Mutations in a nanobody designed against a thioesterase

Target, a thioesterase from unclassified Betaproteobacteria: MEATEKKLIWSQKLIVRWSDLDANGHVNNAVFFTYYEQSRIDWLQSIIGQTTPDGYGAVVKKTSCTYLQPVNYPATLDIKLFVGKAGRTSFPTYSEIWTAKSSPEKVAEGDAIMVWVNRETGKPHALPDFLRELLVS

Starting nanobody (both chains are numbered sequentially, not by an antibody scheme): QVQLQESGGGLVQAGGSLRLSCAASGTDFIIPFMGWYRQAPGKERELVAGIYYGGSTDYADSVKSRFTISRDNAKNTVYLQMNSLKPEDTAVYYCAAIAPIEGPTIYWGQGTQVTVSS

Here is the predicted structure of the unmutated complex.
């Protein structure tokens, strides 16, 4: 598998909630996508002060998750958010979720293709210059 | 570790102007938020003005229209233009930056004294 050029731009802790679990006692596979989403939102808010500046925002076009280990409750996890090479209106994100232990272990990987859109019309719009500057060139 | 170097403080007559600068170093990462806080003797540290990497700004009501914050993203440097200064603006002004890579951490400069004489 070819290595993808990517750049770490955000990290945070997340706390597994009891309600995140499925009937097998592990974090539900669909819930992982909410972890990735929250980190992207927190990142974007950190650089622009809000998630929808001037009626624009990022939306997911495509997303995936690779599950490496089950996650139990209670747990605190570390999520790392990476960005890749910008397109005209889009950019890839790559996320990793790790245990928050002295010997951390990766539990999942999550990817998404994000598109910059006019939130009123839903139509794609060119990435703003500040965002393009943050991404892999 | 992010390090912040302030400059531009000093003594000025009421009605005058000063321009503060703060350069960030010690990181290859983009600094999402930079700003200026101030603390007068016996008072709590308060936000004066902040600016996000994307250009959004926030100002304390007491300095709105008189102070202007800007940043040069290429130099990781933030500026505060302070016009129409009042004795009430006298304080130690601290540069601040938030760097989220090791969790949200606020980094502070050592502060620069601004004194506005009547």
């Amino acid at each position: 598998m070819e290595a993808t050029e990517k750049k770490l731009i955000w990290s945070q802790k997340l706390i597994v909630r009891w309600s995140d679990l499925d009937a097998n006692g592990h974090v539900n596979n669909a819930v992982f996508f909410t972890y990735y989403e929250q980190s992207r939102i927190d990142w974007l808010q950190s650089i622009i002060g809000q998630t929808t500046p001037d009626g624009y925002g990022a939306v997911v076009k495509k997303t995936s998750c690779t599950y490496l280990q089950p996650v139990n409750y209670p747990a605190t996890l570390d999520i790392k958010l990476f960005v890749g090479k910008a397109g005209r209106t889009s950019f890839p994100t790559y996320s990793e979720i790790w245990t928050a232990k002295s010997s951390p272990e990766k539990v999942a990987e999550g990817d998404a293709i994000m598109v910059w859109v006019n939130r009123e019309t839903g139509k794609p719009h060119a990435l703003p210059d500040f965002l393009r500057e943050l991404l892999v060139s | 570790q992010v390090q912040l170097q302030e400059s531009g403080g000093g003594l000025v007559q009421a009605g005058g102007s000063l321009r503060l600068s703060c350069a960030a170093s010690g990181t290859d990462f983009i600094i999402p938020f930079m700003g200026w806080y101030r603390q007068a003797p016996g008072k709590e540290r308060e936000l004066v003005a902040g600016i996000y990497y994307g250009g959004s700004t926030d100002y304390a009501d007491s300095v709105k229209s008189r102070f202007t914050i800007s940043r040069d993203n290429a130099k990781n440097t933030v500026y505060l233009q302070m016009n129409s200064l009042k004795p009430e603006d006298t304080a130690v002004y601290y540069c601040a930056a938030i760097a989220p890579i090791e969790g949200p951490t606020i980094y502070w400069g050592q502060g620069t004294q601004v004194t506005v004489s009547s």

Every structure and binding effect described here is predicted by computation, not measured.

Mutant 1. Carrying p.Pro100Phe in CDR3, the binder is predicted to bind worse than the running best, the starting design. Pro100 rests against Trp10 on a target strand. The phenylalanine mutant cannot be placed reliably, so its contacts offer no explanation. Pro100 stays.

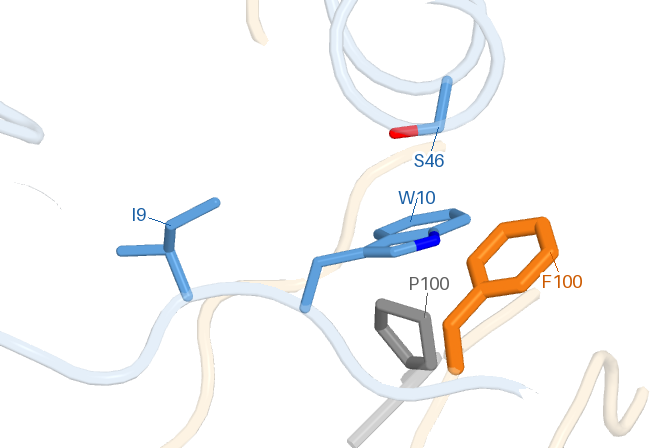
Binder p.Pro100Phe near target Ile9, Trp10 and Ser46, with the old side chain gray, the new one orange and target residues blue. Throughout, dashed lines are the polar contacts of just the one model drawn; the description keeps to bonds found in a majority of the models.

Mutant 2. For the target interaction, p.Tyr53His in CDR2 is computed to be unfavorable. Tyr53 lies against Phe130 and Leu134 on a target helix and hydrogen-bonds to Glu133. The smaller histidine may cover that patch less well, but the mutant's position is too uncertain to tell. Tyr53 stays.

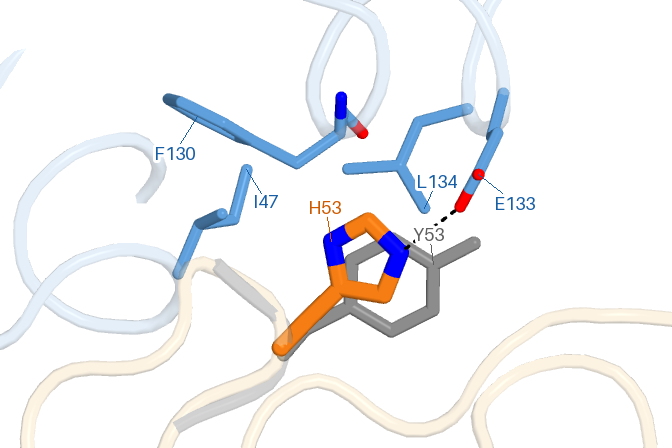
Binder p.Tyr53His near target Ile47, Phe130, Glu133 and Leu134.

Mutant 3. Following p.Tyr52Leu in CDR2 and p.Ile101Pro in CDR3, predicted binding is reduced. Tyr52 spreads across target Ser46, Ile47, Ile48 and Gly49, where a helix ends, while Ile101 touches target Leu8 and Trp10. No dependable arrangement emerges for the mutant, and the two effects cannot be separated. Neither mutation is kept.

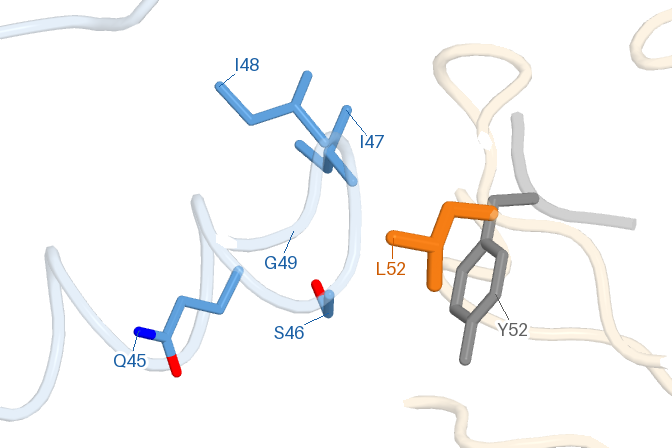
Binder p.Tyr52Leu near target Gln45 through Gly49.

Mutant 4. After p.Gly54Ser in CDR2, the modelled interface is plausibly far more stable. Gly54 offers only a main-chain hydrogen bond to target Ile47. Serine preserves it, adds a side-chain bond to the Ile47 backbone and nestles against target Ile48 and Phe130. A small hydroxyl group seems well suited to the exposed backbone near this helix end. In CDR3, binder Glu102 also gains a hydrogen bond to target Ser11. This becomes the running best.

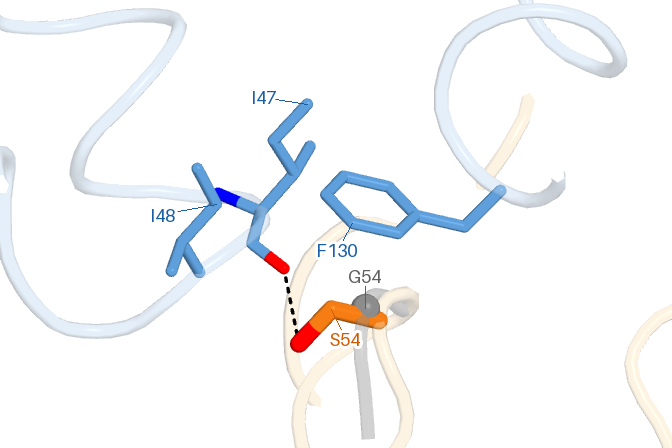
Binder p.Gly54Ser near target Ile47, Ile48 and Phe130.

Mutant 5. With Ser54 in place, p.Pro100Phe makes the binder bind worse in the prediction. Phenylalanine keeps proline's contact with target Trp10 and also reaches target Ser46, but neighboring Ile101 loses touch with Trp10. Both Phe100 mutants fare worse than their parents, suggesting that proline's compact, rigid ring shapes the loop in a way that extra bulk cannot replace. Pro100 stays.

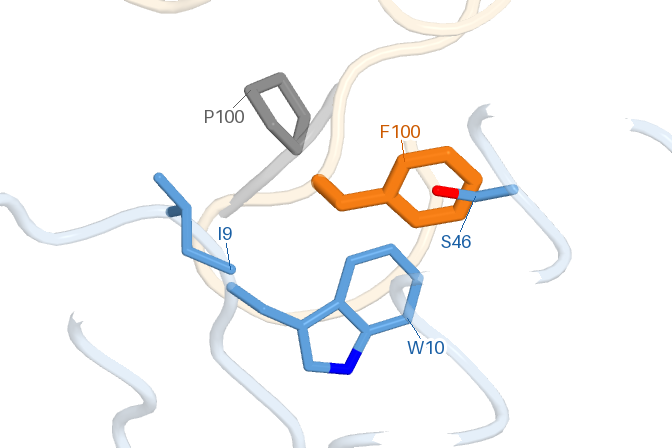
Binder p.Pro100Phe near target Ile9, Trp10 and Ser46.

Mutant 6. The mutation p.Tyr53Arg greatly weakens predicted affinity. In the running best, Tyr53 contacts target Ile47, Phe130 and Leu134 and bonds to Glu133. Arginine could in principle pair with that glutamate, but no trustworthy complex is obtained. A flexible, charged chain is probably a poor substitute for a ring on this mostly nonpolar patch. The mutation is dropped.

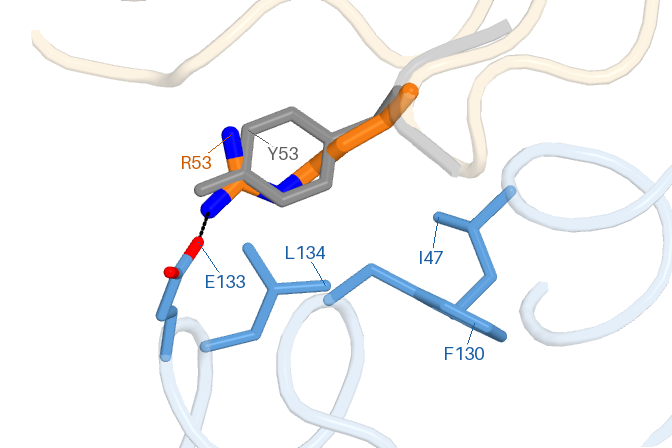
Binder p.Tyr53Arg near target Ile47, Phe130, Glu133 and Leu134.

Mutant 7. Carrying p.Tyr53His alongside Ser54, the binder is expected to bind about as well as the running best. Histidine retains tyrosine's contacts with target Ile47, Phe130 and Leu134 and the bond to Glu133, and adds a bond to the Phe130 backbone. The same mutation is unfavorable in mutant 2, so Ser54 may steady the loop enough to tolerate a smaller ring. The running best keeps Tyr53.

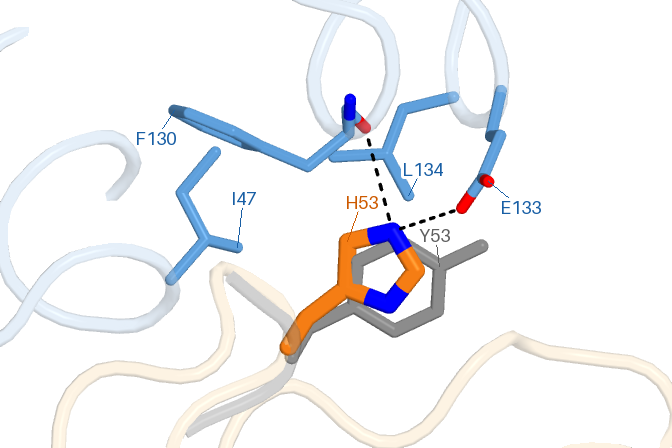
Binder p.Tyr53His near target Ile47, Phe130, Glu133 and Leu134.

Mutant 8. Together, p.Ser56Thr in CDR2 and p.Pro104Lys in CDR3 are computed to be favorable. Threonine maintains serine's hydrogen bond to the backbone of target Ile48. Pro104 has no lasting contact, whereas lysine reaches Asp42 on a target helix and forms a salt bridge. Binder Ile98 also picks up target Trp10 as Ile101 lets it go. The charge pair is a likely contributor, though neither mutation is tested alone. Both enter the running best.

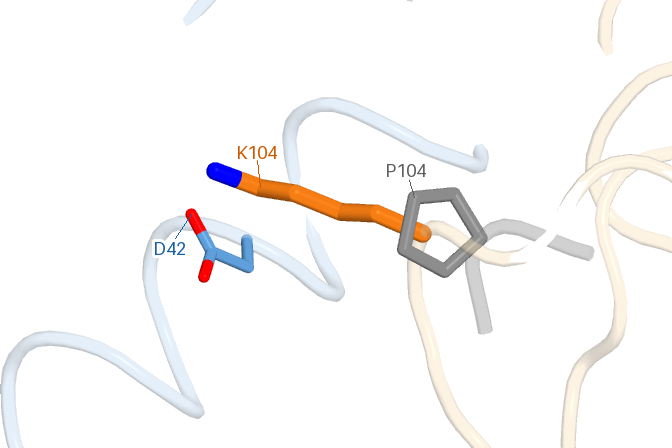
Binder p.Pro104Lys near target Asp42.

Mutant 9. Following p.Ile101Thr and p.Glu102Gln in CDR3, modelled binding is reduced. Ile101 sits against target Leu8, and Glu102 hydrogen-bonds through its backbone to target Ser11. Their replacements merely graze the strand, Thr101 at Trp10 and Ser11, and Gln102 from Trp10 to Lys13. Binder Ile98 loses target Trp10 too. The loop appears to loosen, though either mutation could be responsible. Neither is kept.

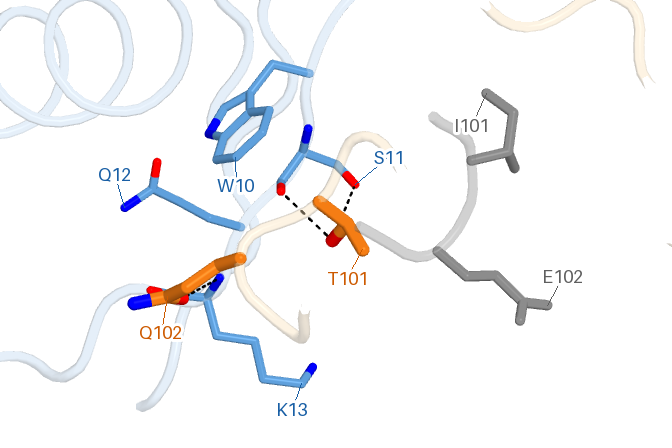
Binder p.Ile101Thr and p.Glu102Gln near target Trp10 through Lys13, with the old binder superposed on the new pose.

Mutant 10. After p.Ser54Gly in CDR2 and p.Ile98Lys in CDR3, the predicted interface is plausibly far less stable. Glycine keeps the main-chain bond to target Ile47 but gives up serine's side-chain bond and its contact with target Phe130. Lys98 fails to hold isoleucine's contact with target Trp10, and binder Pro100, Glu102 and Gly103 lose bonds to target Ser11. Mutant 4 suggests that removing the serine is costly, but the lysine's share is unknown. Both are discarded.

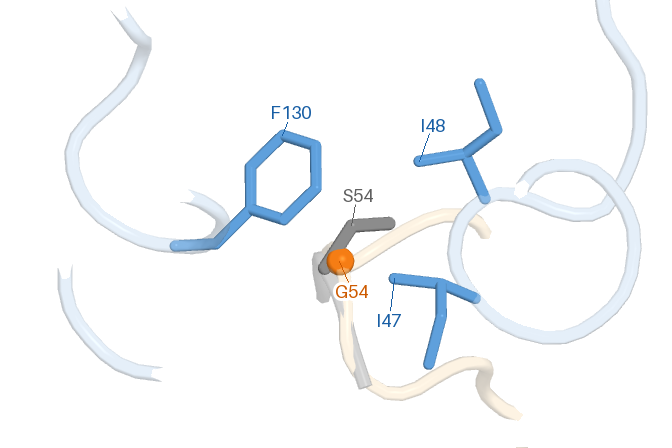
Binder p.Ser54Gly near target Ile47, Ile48 and Phe130.

Mutant 11. Combining p.Phe33Tyr in CDR1 with p.Glu102Leu in CDR3 makes the binder bind worse, by computation. Phe33 only brushes target Ser46, and Tyr33 makes no persistent contact. Leu102 loses glutamate's bonds to target Ser11, while binder Ile98, Pro100 and Ile101 also lose contacts with the strand. Although the bonds at position 102 use the backbone, the side chain may influence whether the loop lines up to make them. Neither mutation is kept.

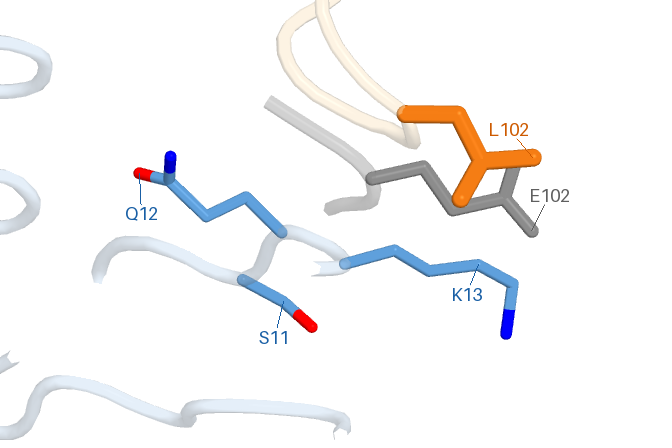
Binder p.Glu102Leu near target Ser11, Gln12 and Lys13.

Mutant 12. The mutation p.Tyr53Phe weakens computed affinity. The ring still meets target Ile47, Phe130 and Leu134, and a main-chain bond to Ile47 appears, but without its hydroxyl the side chain can only touch Glu133. In CDR3, Ile98 loses target Trp10 and Glu102 loses its backbone pairing with target Ser11. Given histidine's showing in mutant 7, this position seems to prefer a ring that can also donate a hydrogen bond. Tyr53 stays.

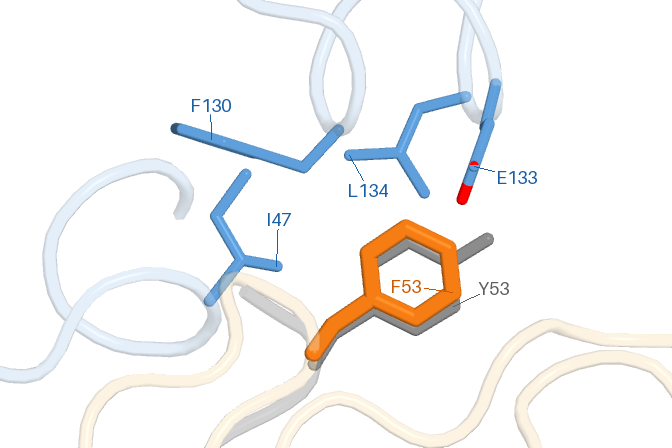
Binder p.Tyr53Phe near target Ile47, Phe130, Glu133 and Leu134.

Mutant 13. Carrying p.Ile101Lys, the binder is predicted to bind far worse than the running best. Isoleucine contacts target Leu8, whereas lysine finds no stable partner. Binder Pro100 and Glu102 lose their backbone pairing with target Ser11, and Pro100 replaces Ile98 against target Trp10. A nonpolar side chain at 101 probably helps hold the loop along the strand, which also fits the proline and threonine double mutants. Ile101 stays.

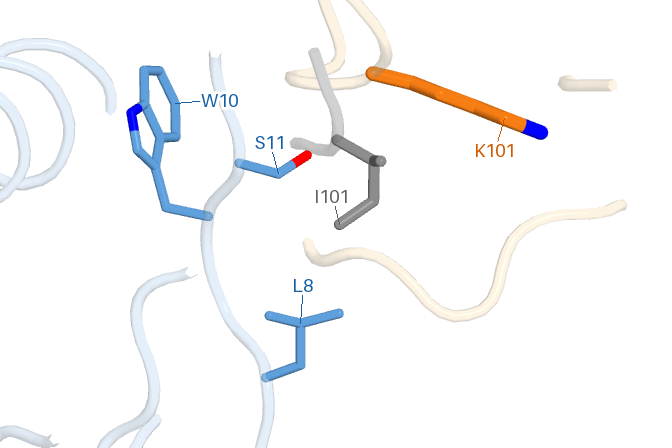
Binder p.Ile101Lys near target Leu8, Trp10 and Ser11.

Mutant 14. On its own, p.Phe33Tyr is modelled as unfavorable for binding. Both rings just skim target Ser46, and the only other change is that binder Ile101 regains target Trp10. These contacts do not explain the decline. The result does mean that mutant 11 cannot be attributed to Leu102 alone. Phe33 stays.

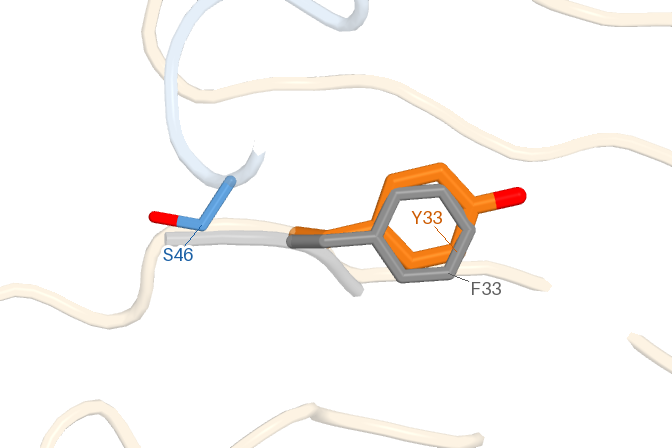
Binder p.Phe33Tyr near target Ser46.

Mutant 15. Following p.Pro32Asp in CDR1, predicted binding is sharply reduced. Aspartate keeps proline's contacts with target Ser46 and Ile47 and adds a hydrogen bond to Ser46. However, CDR3 contacts rearrange: Lys104 loses its salt bridge to target Asp42, Glu102 loses its backbone pairing with target Ser11, and Pro100 and Lys104 replace Ile98 at target Trp10. Putting a charge beside Ile47 and giving up proline's rigidity may cost more than the new bond returns. Pro32 stays.

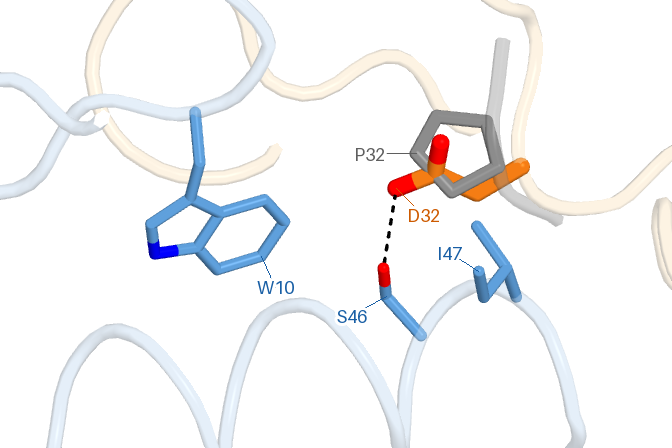
Binder p.Pro32Asp near target Trp10, Ser46 and Ile47.

Mutant 16. After p.Ser54Asp in CDR2 and p.Lys104Tyr in CDR3, the computed interface is plausibly far less stable. Ser54 bonds to the backbone of target Ile47 and touches target Phe130, while Lys104 pairs with target Asp42. Aspartate lacks serine's donor hydroxyl and tyrosine lacks lysine's charge, so either could matter, but the mutant has no well-defined placement to inspect. Both are discarded.

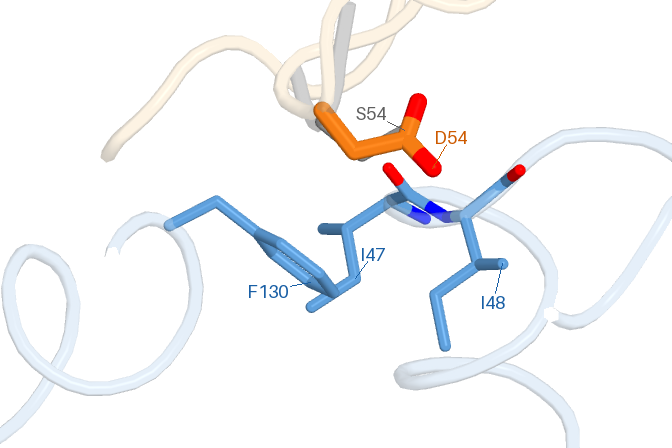
Binder p.Ser54Asp near target Ile47, Ile48 and Phe130.

Mutant 17. In the prediction, p.Ile30Tyr in CDR1 makes the binder bind better. Isoleucine contacts only target Leu134. Tyrosine keeps that contact, extends to target Ile9, and hydrogen-bonds to the Ile9 backbone and to target Trp43. Its longer reach and polar tip appear to link the target's strand and helices. Binder Tyr53 gains a main-chain bond to target Ile47, while Pro32 loses contact with that residue. This becomes the running best.

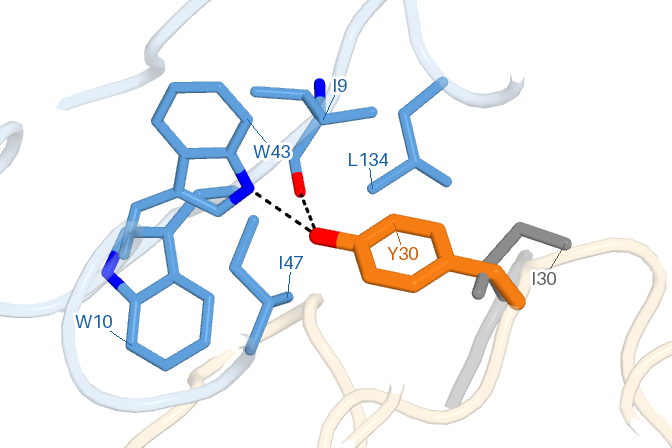
Binder p.Ile30Tyr near target Ile9, Trp10, Trp43, Ile47 and Leu134.

The best design overall is mutant 17, carrying p.Ile30Tyr, p.Gly54Ser, p.Ser56Thr and p.Pro104Lys. It is predicted to bind far better than the starting design, and its interface is modelled with confidence.

Final sequence: QVQLQESGGGLVQAGGSLRLSCAASGTDFYIPFMGWYRQAPGKERELVAGIYYSGTTDYADSVKSRFTISRDNAKNTVYLQMNSLKPEDTAVYYCAAIAPIEGKTIYWGQGTQVTVSS

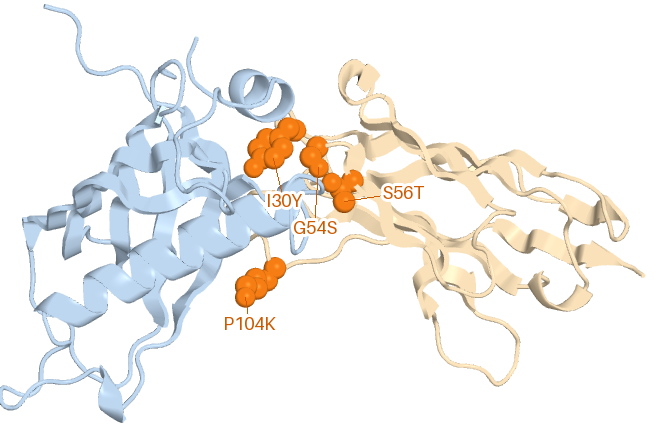
The whole final complex, with the target pale blue, the binder pale orange and side chains that differ from the start as orange spheres.

Against the target's helices, the predictions favor aromatic rings and small hydroxyl side chains in CDR2. Ser54 gives the largest gain, bonding to the backbone of target Ile47 in a nonpolar setting. Position 53 suits a ring that covers target Ile47, Phe130 and Leu134 while donating a hydrogen bond to Glu133: tyrosine, or histidine when Ser54 is present. Tyr52 covers target Ser46 through Gly49 and Thr56 bonds to the Ile48 backbone, although neither position is varied alone. In CDR1, the predictions favor tyrosine at 30, reaching target Ile9, Trp43 and Leu134, with Pro32 and Phe33 left in place.

Along the target's strand, they favor a CDR3 that pairs its backbone with Ser11 through Pro100, Glu102 and Gly103. Compact Pro100 rests on target Trp10, and nonpolar Ile101 joins binder Phe29 against target Leu8. A positive side chain at 104 can complement target Asp42, though its benefit is seen only together with Thr56.

The predictions disfavor the charged replacements tried at 32, 53 and 101, phenylalanine at 53 or 100, and tyrosine at 33. Changes at 98 and 102, and aspartate at 54, also fare poorly, but only in double mutants. A new local contact is not enough on its own, and several of the weaker designs share a loss of backbone pairing between CDR3 and target Ser11.